Researcher: How does a small helical binder grip a surface that mixes greasy side chains with polar groups that would otherwise bond to water? That is the problem at this site on bacterial phosphoribosylglycinamide formyltransferase.

The target is: MKKIAVFGSGNGSNFEAIAEYFQDRNDIKFVCISDKKDAFILERAKRLGIENYYVPFTNTLDFLKKNDFYLAVLAGYMRILPKEIVEYIKIINIHPSLLPDFKGMDAIKQAYEAGVEVTGVTVHYIDEGVDTGPVIAQVPVSIQVGMSLEQLEESVHKAEHQLYPQVIDHLLFNKIF

The starting minibinder is: MSAIEKQQRMLLRRLRQAKKDGDEKATKSLETQIYLQLVNMESNEEYQDVFEKYKPEFLRIRQ

A model of the two together, with the target as the first chain:
Amino acid sequence: MKKIAVFGSGNGSNFEAIAEYFQDRNDIKFVCISDKKDAFILERAKRLGIENYYVPFTNTLDFLKKNDFYLAVLAGYMRILPKEIVEYIKIINIHPSLLPDFKGMDAIKQAYEAGVEVTGVTVHYIDEGVDTGPVIAQVPVSIQVGMSLEQLEESVHKAEHQLYPQVIDHLLFNKIF
Amino acid sequence: MSAIEKQQRMLLRRLRQAKKDGDEKATKSLETQIYLQLVNMESNEEYQDVFEKYKPEFLRIRQ
């Protein structure tokens, strides 16, 4: 059984997509963690029957050391993790662009306003930088002529929900066709 | 040529080069990236032609 920490600060839609993908699996267990006491990701975890905790940011490393996690997965986690945590455990993140394009906040809006025809989703390892760790997977998302920003956001989030569980499954179990 | 096809071709070219160079770390990383893109294409009707074109090439190179 592989125990996976999922970190989020807000809505947690990617966490729910992950949980649903693995719902019938008995070889993996998730623990949902938030640095925000009232984050909706914790309510999603409770509704899904998934072990969950409010862990203040400063307590993160101690929490990880008391638990035997195989991998940390960021799903809308807004904190920048310090070097000591990055060196302690493998961490992956999902970003709504084709990195290295459109780093940082509001990446979907950045791509939309730049007028590009294609954006996408990237899953990558966390290193000490912002959006700079090695890429694990990318998928493109087309920006159609006349598409609204809201429509693009919906398309990108759908791509995230599809990609992120597949990345986790592959990394943990070496799934190939 | 679509963006996904251009990306898949670029990744496969880099995979062939990494294997030729004996770069095991790059080979593993590129295989992971190509596999996950192919899984995305397989589940999307729009990309079926690209999927069918490049899946056999990927499997051949990987061996």

Modeller: None of these binders has been made or assayed, so all structures and binding effects are predictions. The binder's three helices face a site built from target strands, a helix and the C-terminal tail. Each variant is made from, and compared with, the best design so far, called the reference.

Researcher: What does T32V do in helix 2?

Modeller: It is expected to help, and becomes the reference. Threonine hydrogen-bonds to target His170, whereas valine only grazes that residue and Ile136. Binder Asn40 and Ser43 gain hydrogen bonds to target Gln166 as binder Leu36 leaves it, so the benefit may come from the helix settling differently.

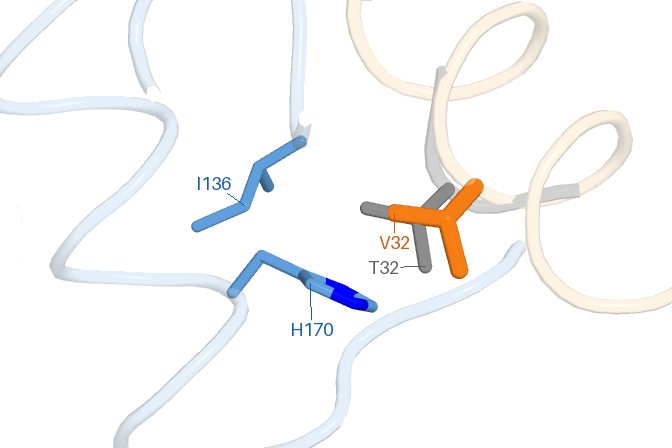
T32V beside target Ile136 and His170, with the old side chain gray, the new one orange and target residues blue. Each close-up shows one of several predicted models, with close polar atoms joined by dashes; the discussion ignores those that don't recur across predictions.

Researcher: And Y35R, a turn further along?

Modeller: That is expected to hurt badly. Tyrosine lies against target His170, Lys175, Ile176 and Phe177, and hydrogen-bonds to the Lys175 backbone. With arginine, the binder cannot be placed reliably; a charged group may suit this partly greasy patch poorly.

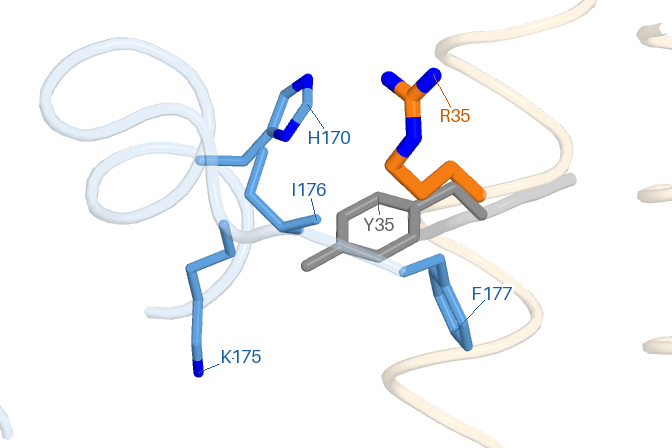
Y35R with target His170, Lys175, Ile176 and Phe177.

Researcher: What about Y35I?

Modeller: This too is expected to hurt greatly. Isoleucine still meets target His170 and Phe177, but gives up Lys175, Ile176 and the backbone bond. Binder Phe58 also loses target Phe177, suggesting that hydrophobicity alone is not enough.

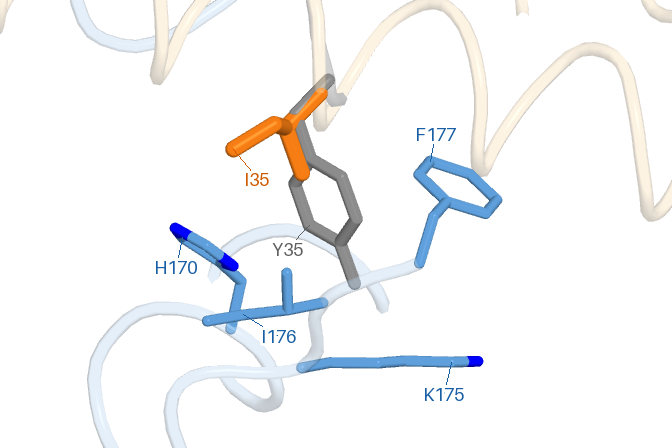
Y35I with target His170, Lys175, Ile176 and Phe177.

Researcher: How does R62F fare in helix 3?

Modeller: It is expected to hurt severely. Phenylalanine rests against target Ile176, which arginine only brushes, and binder Gln7 gains target Pro140. However, binder Tyr35 and Leu38 lose target Phe177, and binder Asn40 loses its bond to target Gln166. Those losses may outweigh the new packing.

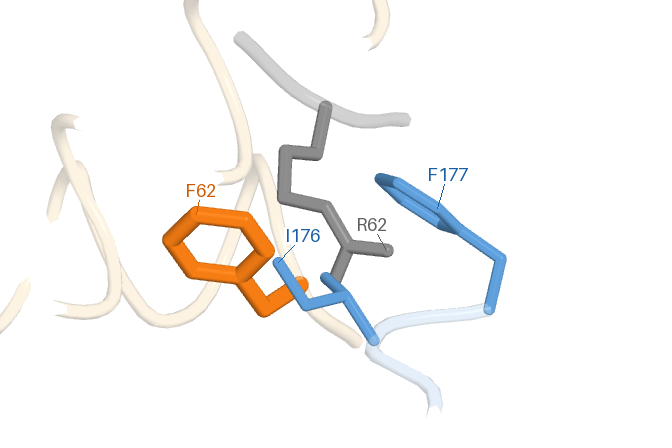
R62F near target Ile176 and Phe177, with the old binder overlaid on the new pose.

Researcher: And V39Y in helix 2?

Modeller: The swap is expected to hurt a great deal. Valine sits against target Gln166, while the tyrosine variant has no dependable bound arrangement. Perhaps the ring is too bulky for that space.

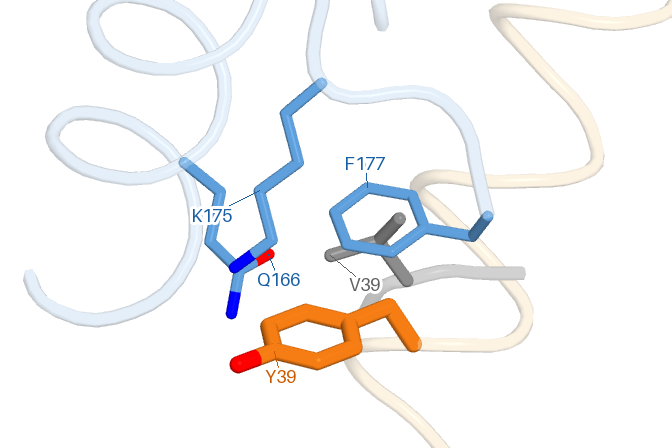
V39Y with target Gln166, Lys175 and Phe177.

Researcher: What happens with F58Q in helix 3?

Modeller: Glutamine is expected to hurt sharply. The original ring meets target Phe177, but the amide finds no lasting partner. Binder Lys55 also loses that target ring, and binder Asn40 its bond to target Gln166. Aromatic packing plausibly helps hold the target's tail.

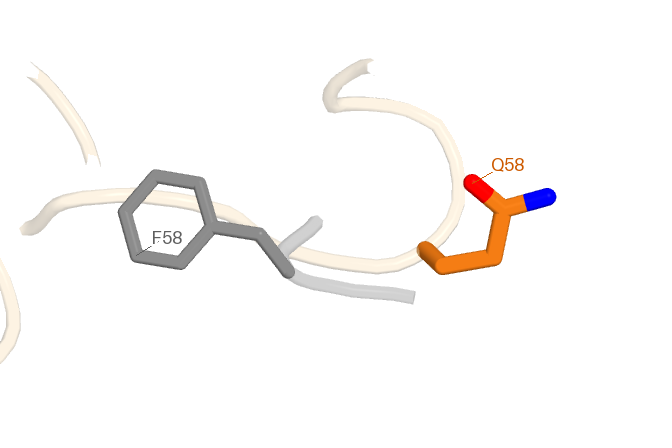
F58Q, with the old binder overlaid on the new pose.

Researcher: What of Q7M in helix 1?

Modeller: This one is expected to help greatly, and joins T32V in the reference. Glutamine hydrogen-bonds to target Gln138; methionine instead nestles against target Leu98 and Pro140. Covering those nonpolar groups with a flexible, greasy chain probably pays more than a bond that water can also supply.

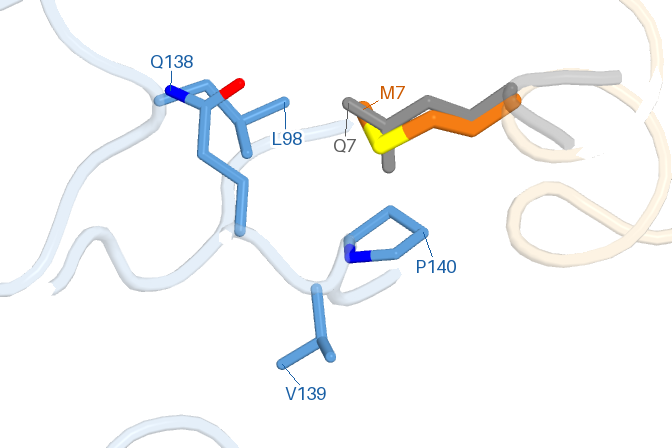
Q7M with target Leu98, Gln138, Val139 and Pro140.

Researcher: And Q33V in helix 2?

Modeller: It is expected to hurt badly. Glutamine only skims target Val135, Ile136 and Ala137, yet with valine the binder's placement becomes uncertain. Such light contacts do not explain so large an effect.

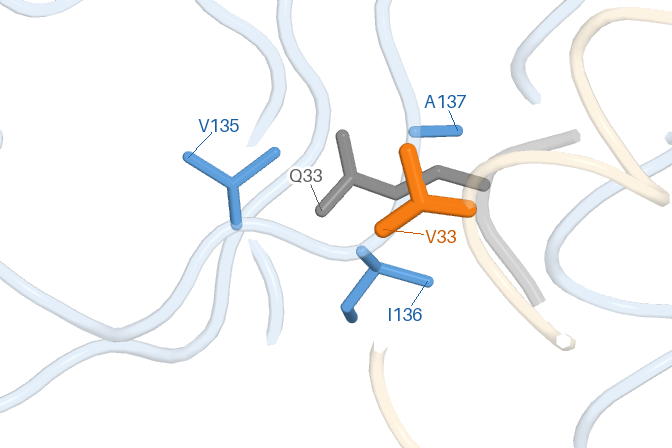
Q33V with target Val135, Ile136 and Ala137.

Researcher: How about K55Y in helix 3?

Modeller: Tyrosine there is expected to hurt greatly. Lysine leans on target Phe177, probably through its hydrocarbon stem, while tyrosine makes no stable contact. Binder Met7 gains target Gln138, but binder Leu38 and Phe51 lose target Phe177, and Asn44, in a binder loop, loses its hydrogen bond to target Gln162.

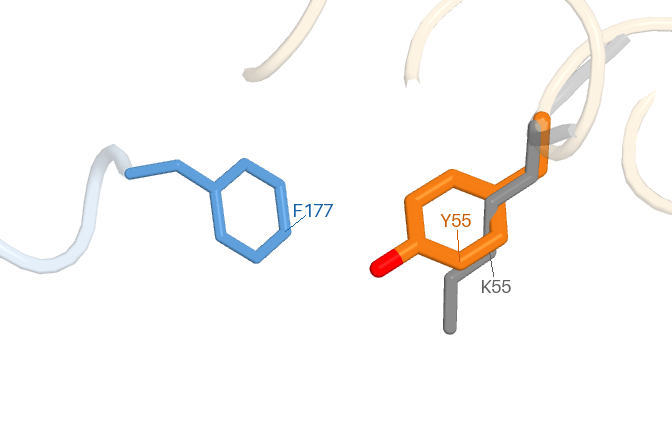
K55Y with target Phe177.

Researcher: What does N40T do in helix 2?

Modeller: It is expected to hurt. Asparagine touches target Val139 and bonds to Gln166; threonine keeps Val139 and adds target Leu163, but drops the bond. Binder Ser43 and Asn44 lose their hydrogen bonds too, which extra packing by binder Leu36 and Val39 apparently cannot offset.

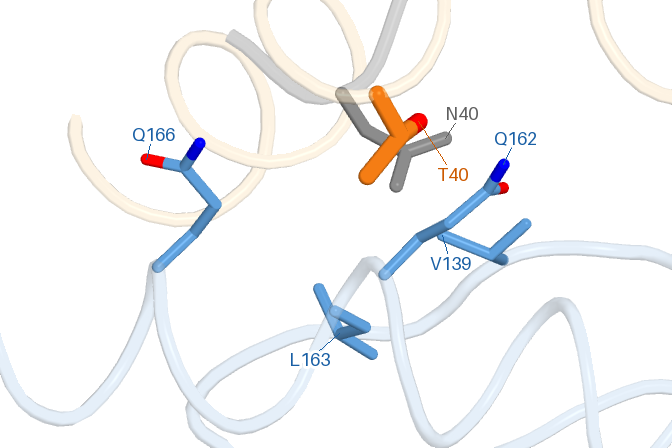
N40T with target Val139, Gln162, Leu163 and Gln166.

Researcher: And Q37L, in the same helix?

Modeller: Leucine is expected to help, so the reference now carries T32V+Q7M+Q37L. A hydrogen bond to the backbone of target Gln138 gives way to contact with target Val139, and binder Met7 gains Gln138. This stretch of strand seems to reward nonpolar cover.

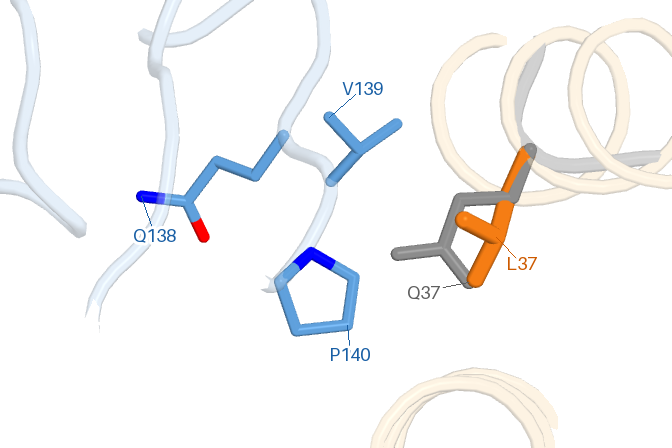
Q37L with target Gln138, Val139 and Pro140.

Researcher: What about L38W next door?

Modeller: That swap is expected to hurt. Leucine touches target Phe177, whereas tryptophan holds no steady contact. Binder Tyr35 and Phe51 also lose that target ring, and Tyr35 its backbone bond, suggesting that the bulk disturbs the fit around the tail.

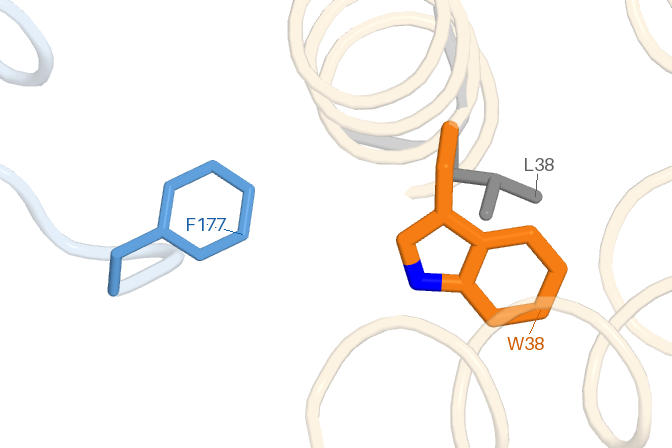
L38W with target Phe177.

Researcher: How does Q33T compare?

Modeller: It is expected to hurt. In this reference, glutamine rests on target Val135; threonine instead hydrogen-bonds to the backbone of target Ile136. Threonine and valine both branch at the beta carbon, which helices generally disfavor, and that may contribute to both results here.

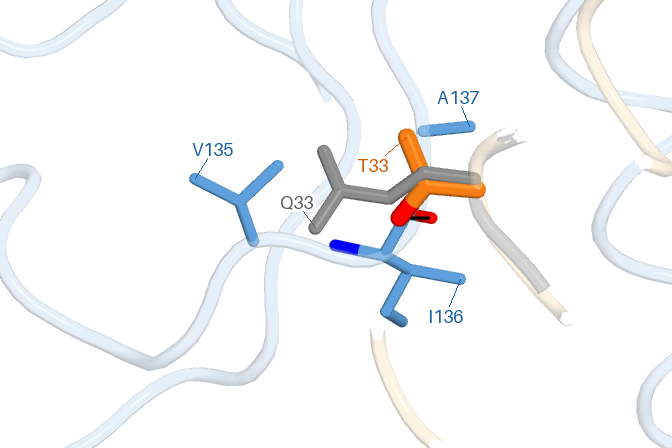
Q33T with target Val135, Ile136 and Ala137.

Researcher: And Y35V?

Modeller: Little change is expected, so the reference keeps tyrosine. Valine retains target Ile176 and Phe177 but loses His170 and Lys175. Binder Val39 gains target Ile176 and Phe177, and binder Glu42 also reaches that ring, possibly compensating. Isoleucine's result comes from an earlier reference, so the contrast cannot be assigned to side-chain shape alone.

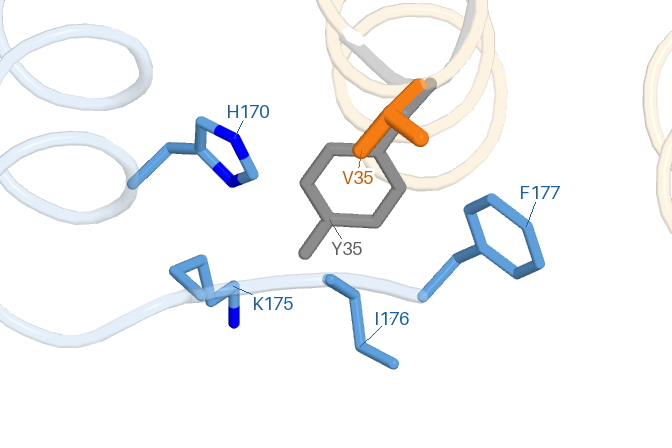
Y35V with target His170, Lys175, Ile176 and Phe177.

Researcher: What comes of L36F, also in helix 2?

Modeller: It is expected to hurt severely. Phenylalanine keeps leucine's contacts with target Ala137, Val167 and His170, and adds Ile136. Yet binder Tyr35 loses target Lys175, backbone bond included, and binder Leu38 loses target Phe177. The ring may wedge its neighbors away from the tail.

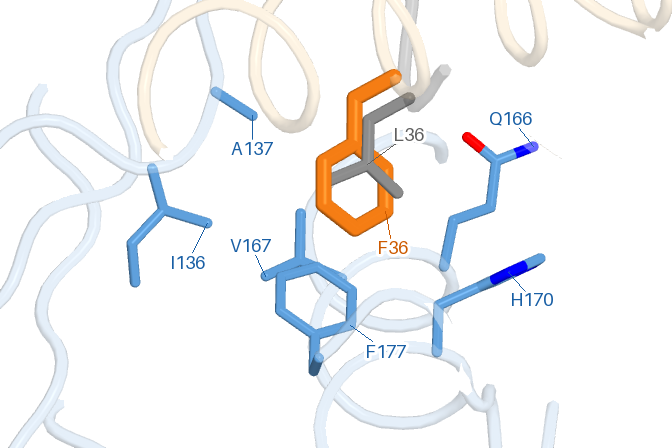
L36F with target Ile136, Ala137, Gln166, Val167, His170 and Phe177.

Researcher: What about N40S?

Modeller: Serine is expected to hurt. It scarcely reaches asparagine's partners, target Val139 and Gln166, and is probably too short. Binder Asn44 also loses its bond to target Gln162, and binder Phe51 its contact with target Phe177.

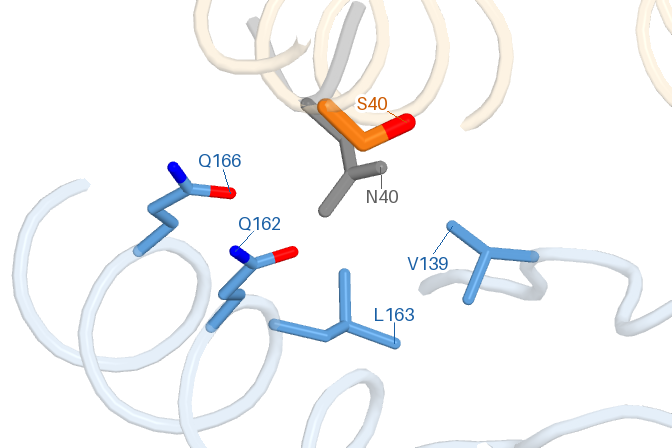
N40S with target Val139, Gln162, Leu163 and Gln166.

Researcher: And N40F?

Modeller: That is expected to be roughly neutral, and asparagine stays. Phenylalanine gives up the bond to target Gln166 but spreads across target Val139, Ala159, Gln162 and Leu163. Broader packing may replace the bond, and unlike threonine or serine, it leaves binder Asn44's bond intact.

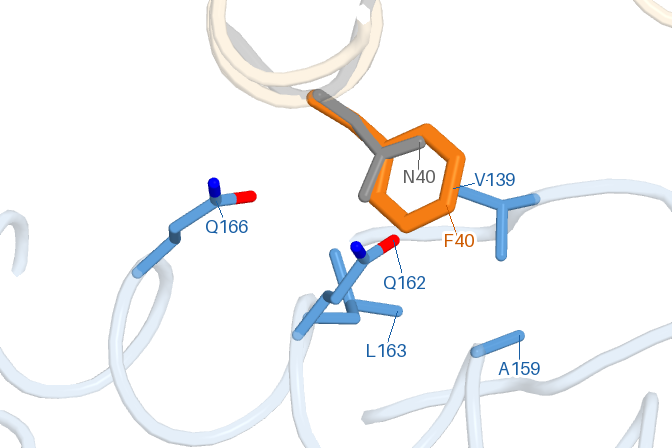
N40F with target Val139, Ala159, Gln162, Leu163 and Gln166.

Researcher: How does L59K fare in helix 3?

Modeller: No real difference is expected, and the reference stands. Leucine only brushes target Phe177 and lysine has no persistent partner, while binder Phe58 gains target Ile176. The position seems peripheral.

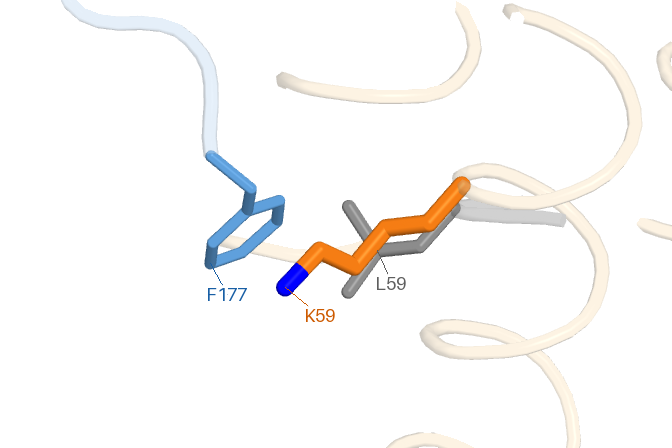
L59K with target Phe177.

Researcher: Which design is best overall?

Modeller: The one with T32V+Q7M+Q37L. Together these swaps are expected to help greatly over the start, and the interface is confidently predicted.

Its sequence is: MSAIEKMQRMLLRRLRQAKKDGDEKATKSLEVQIYLLLVNMESNEEYQDVFEKYKPEFLRIRQ

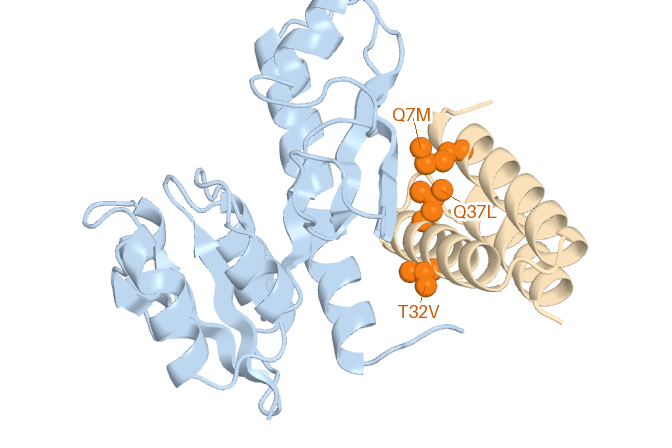
The final complex, with the target pale blue, the binder pale orange and the T32V+Q7M+Q37L side chains as orange spheres.

Researcher: What does this target want from a binder?

Modeller: The predictions favor nonpolar side chains over the target's strand and nearby loop: binder Met7 against target Leu98 and Pro140, and binder Leu37 against target Val139. Near target His170, they favor valine at binder position 32 and leucine at 36. Target Gln162 and Gln166 take hydrogen bonds from binder Asn40, Ser43 and Asn44, although phenylalanine serves about equally at 40.

The target's tail, especially Phe177, is held by binder Tyr35, Leu38, Phe51, Lys55 and Phe58, with valine tolerated at 35. In the binder, the predictions disfavor aromatic bulk at 36, 38, 39, 55 and 62, arginine or isoleucine at 35, beta branching at 33, short hydroxyl side chains at 40, and glutamine at 58. They favor added nonpolar contact that preserves both the grip on the tail and the bonds to the target's helix.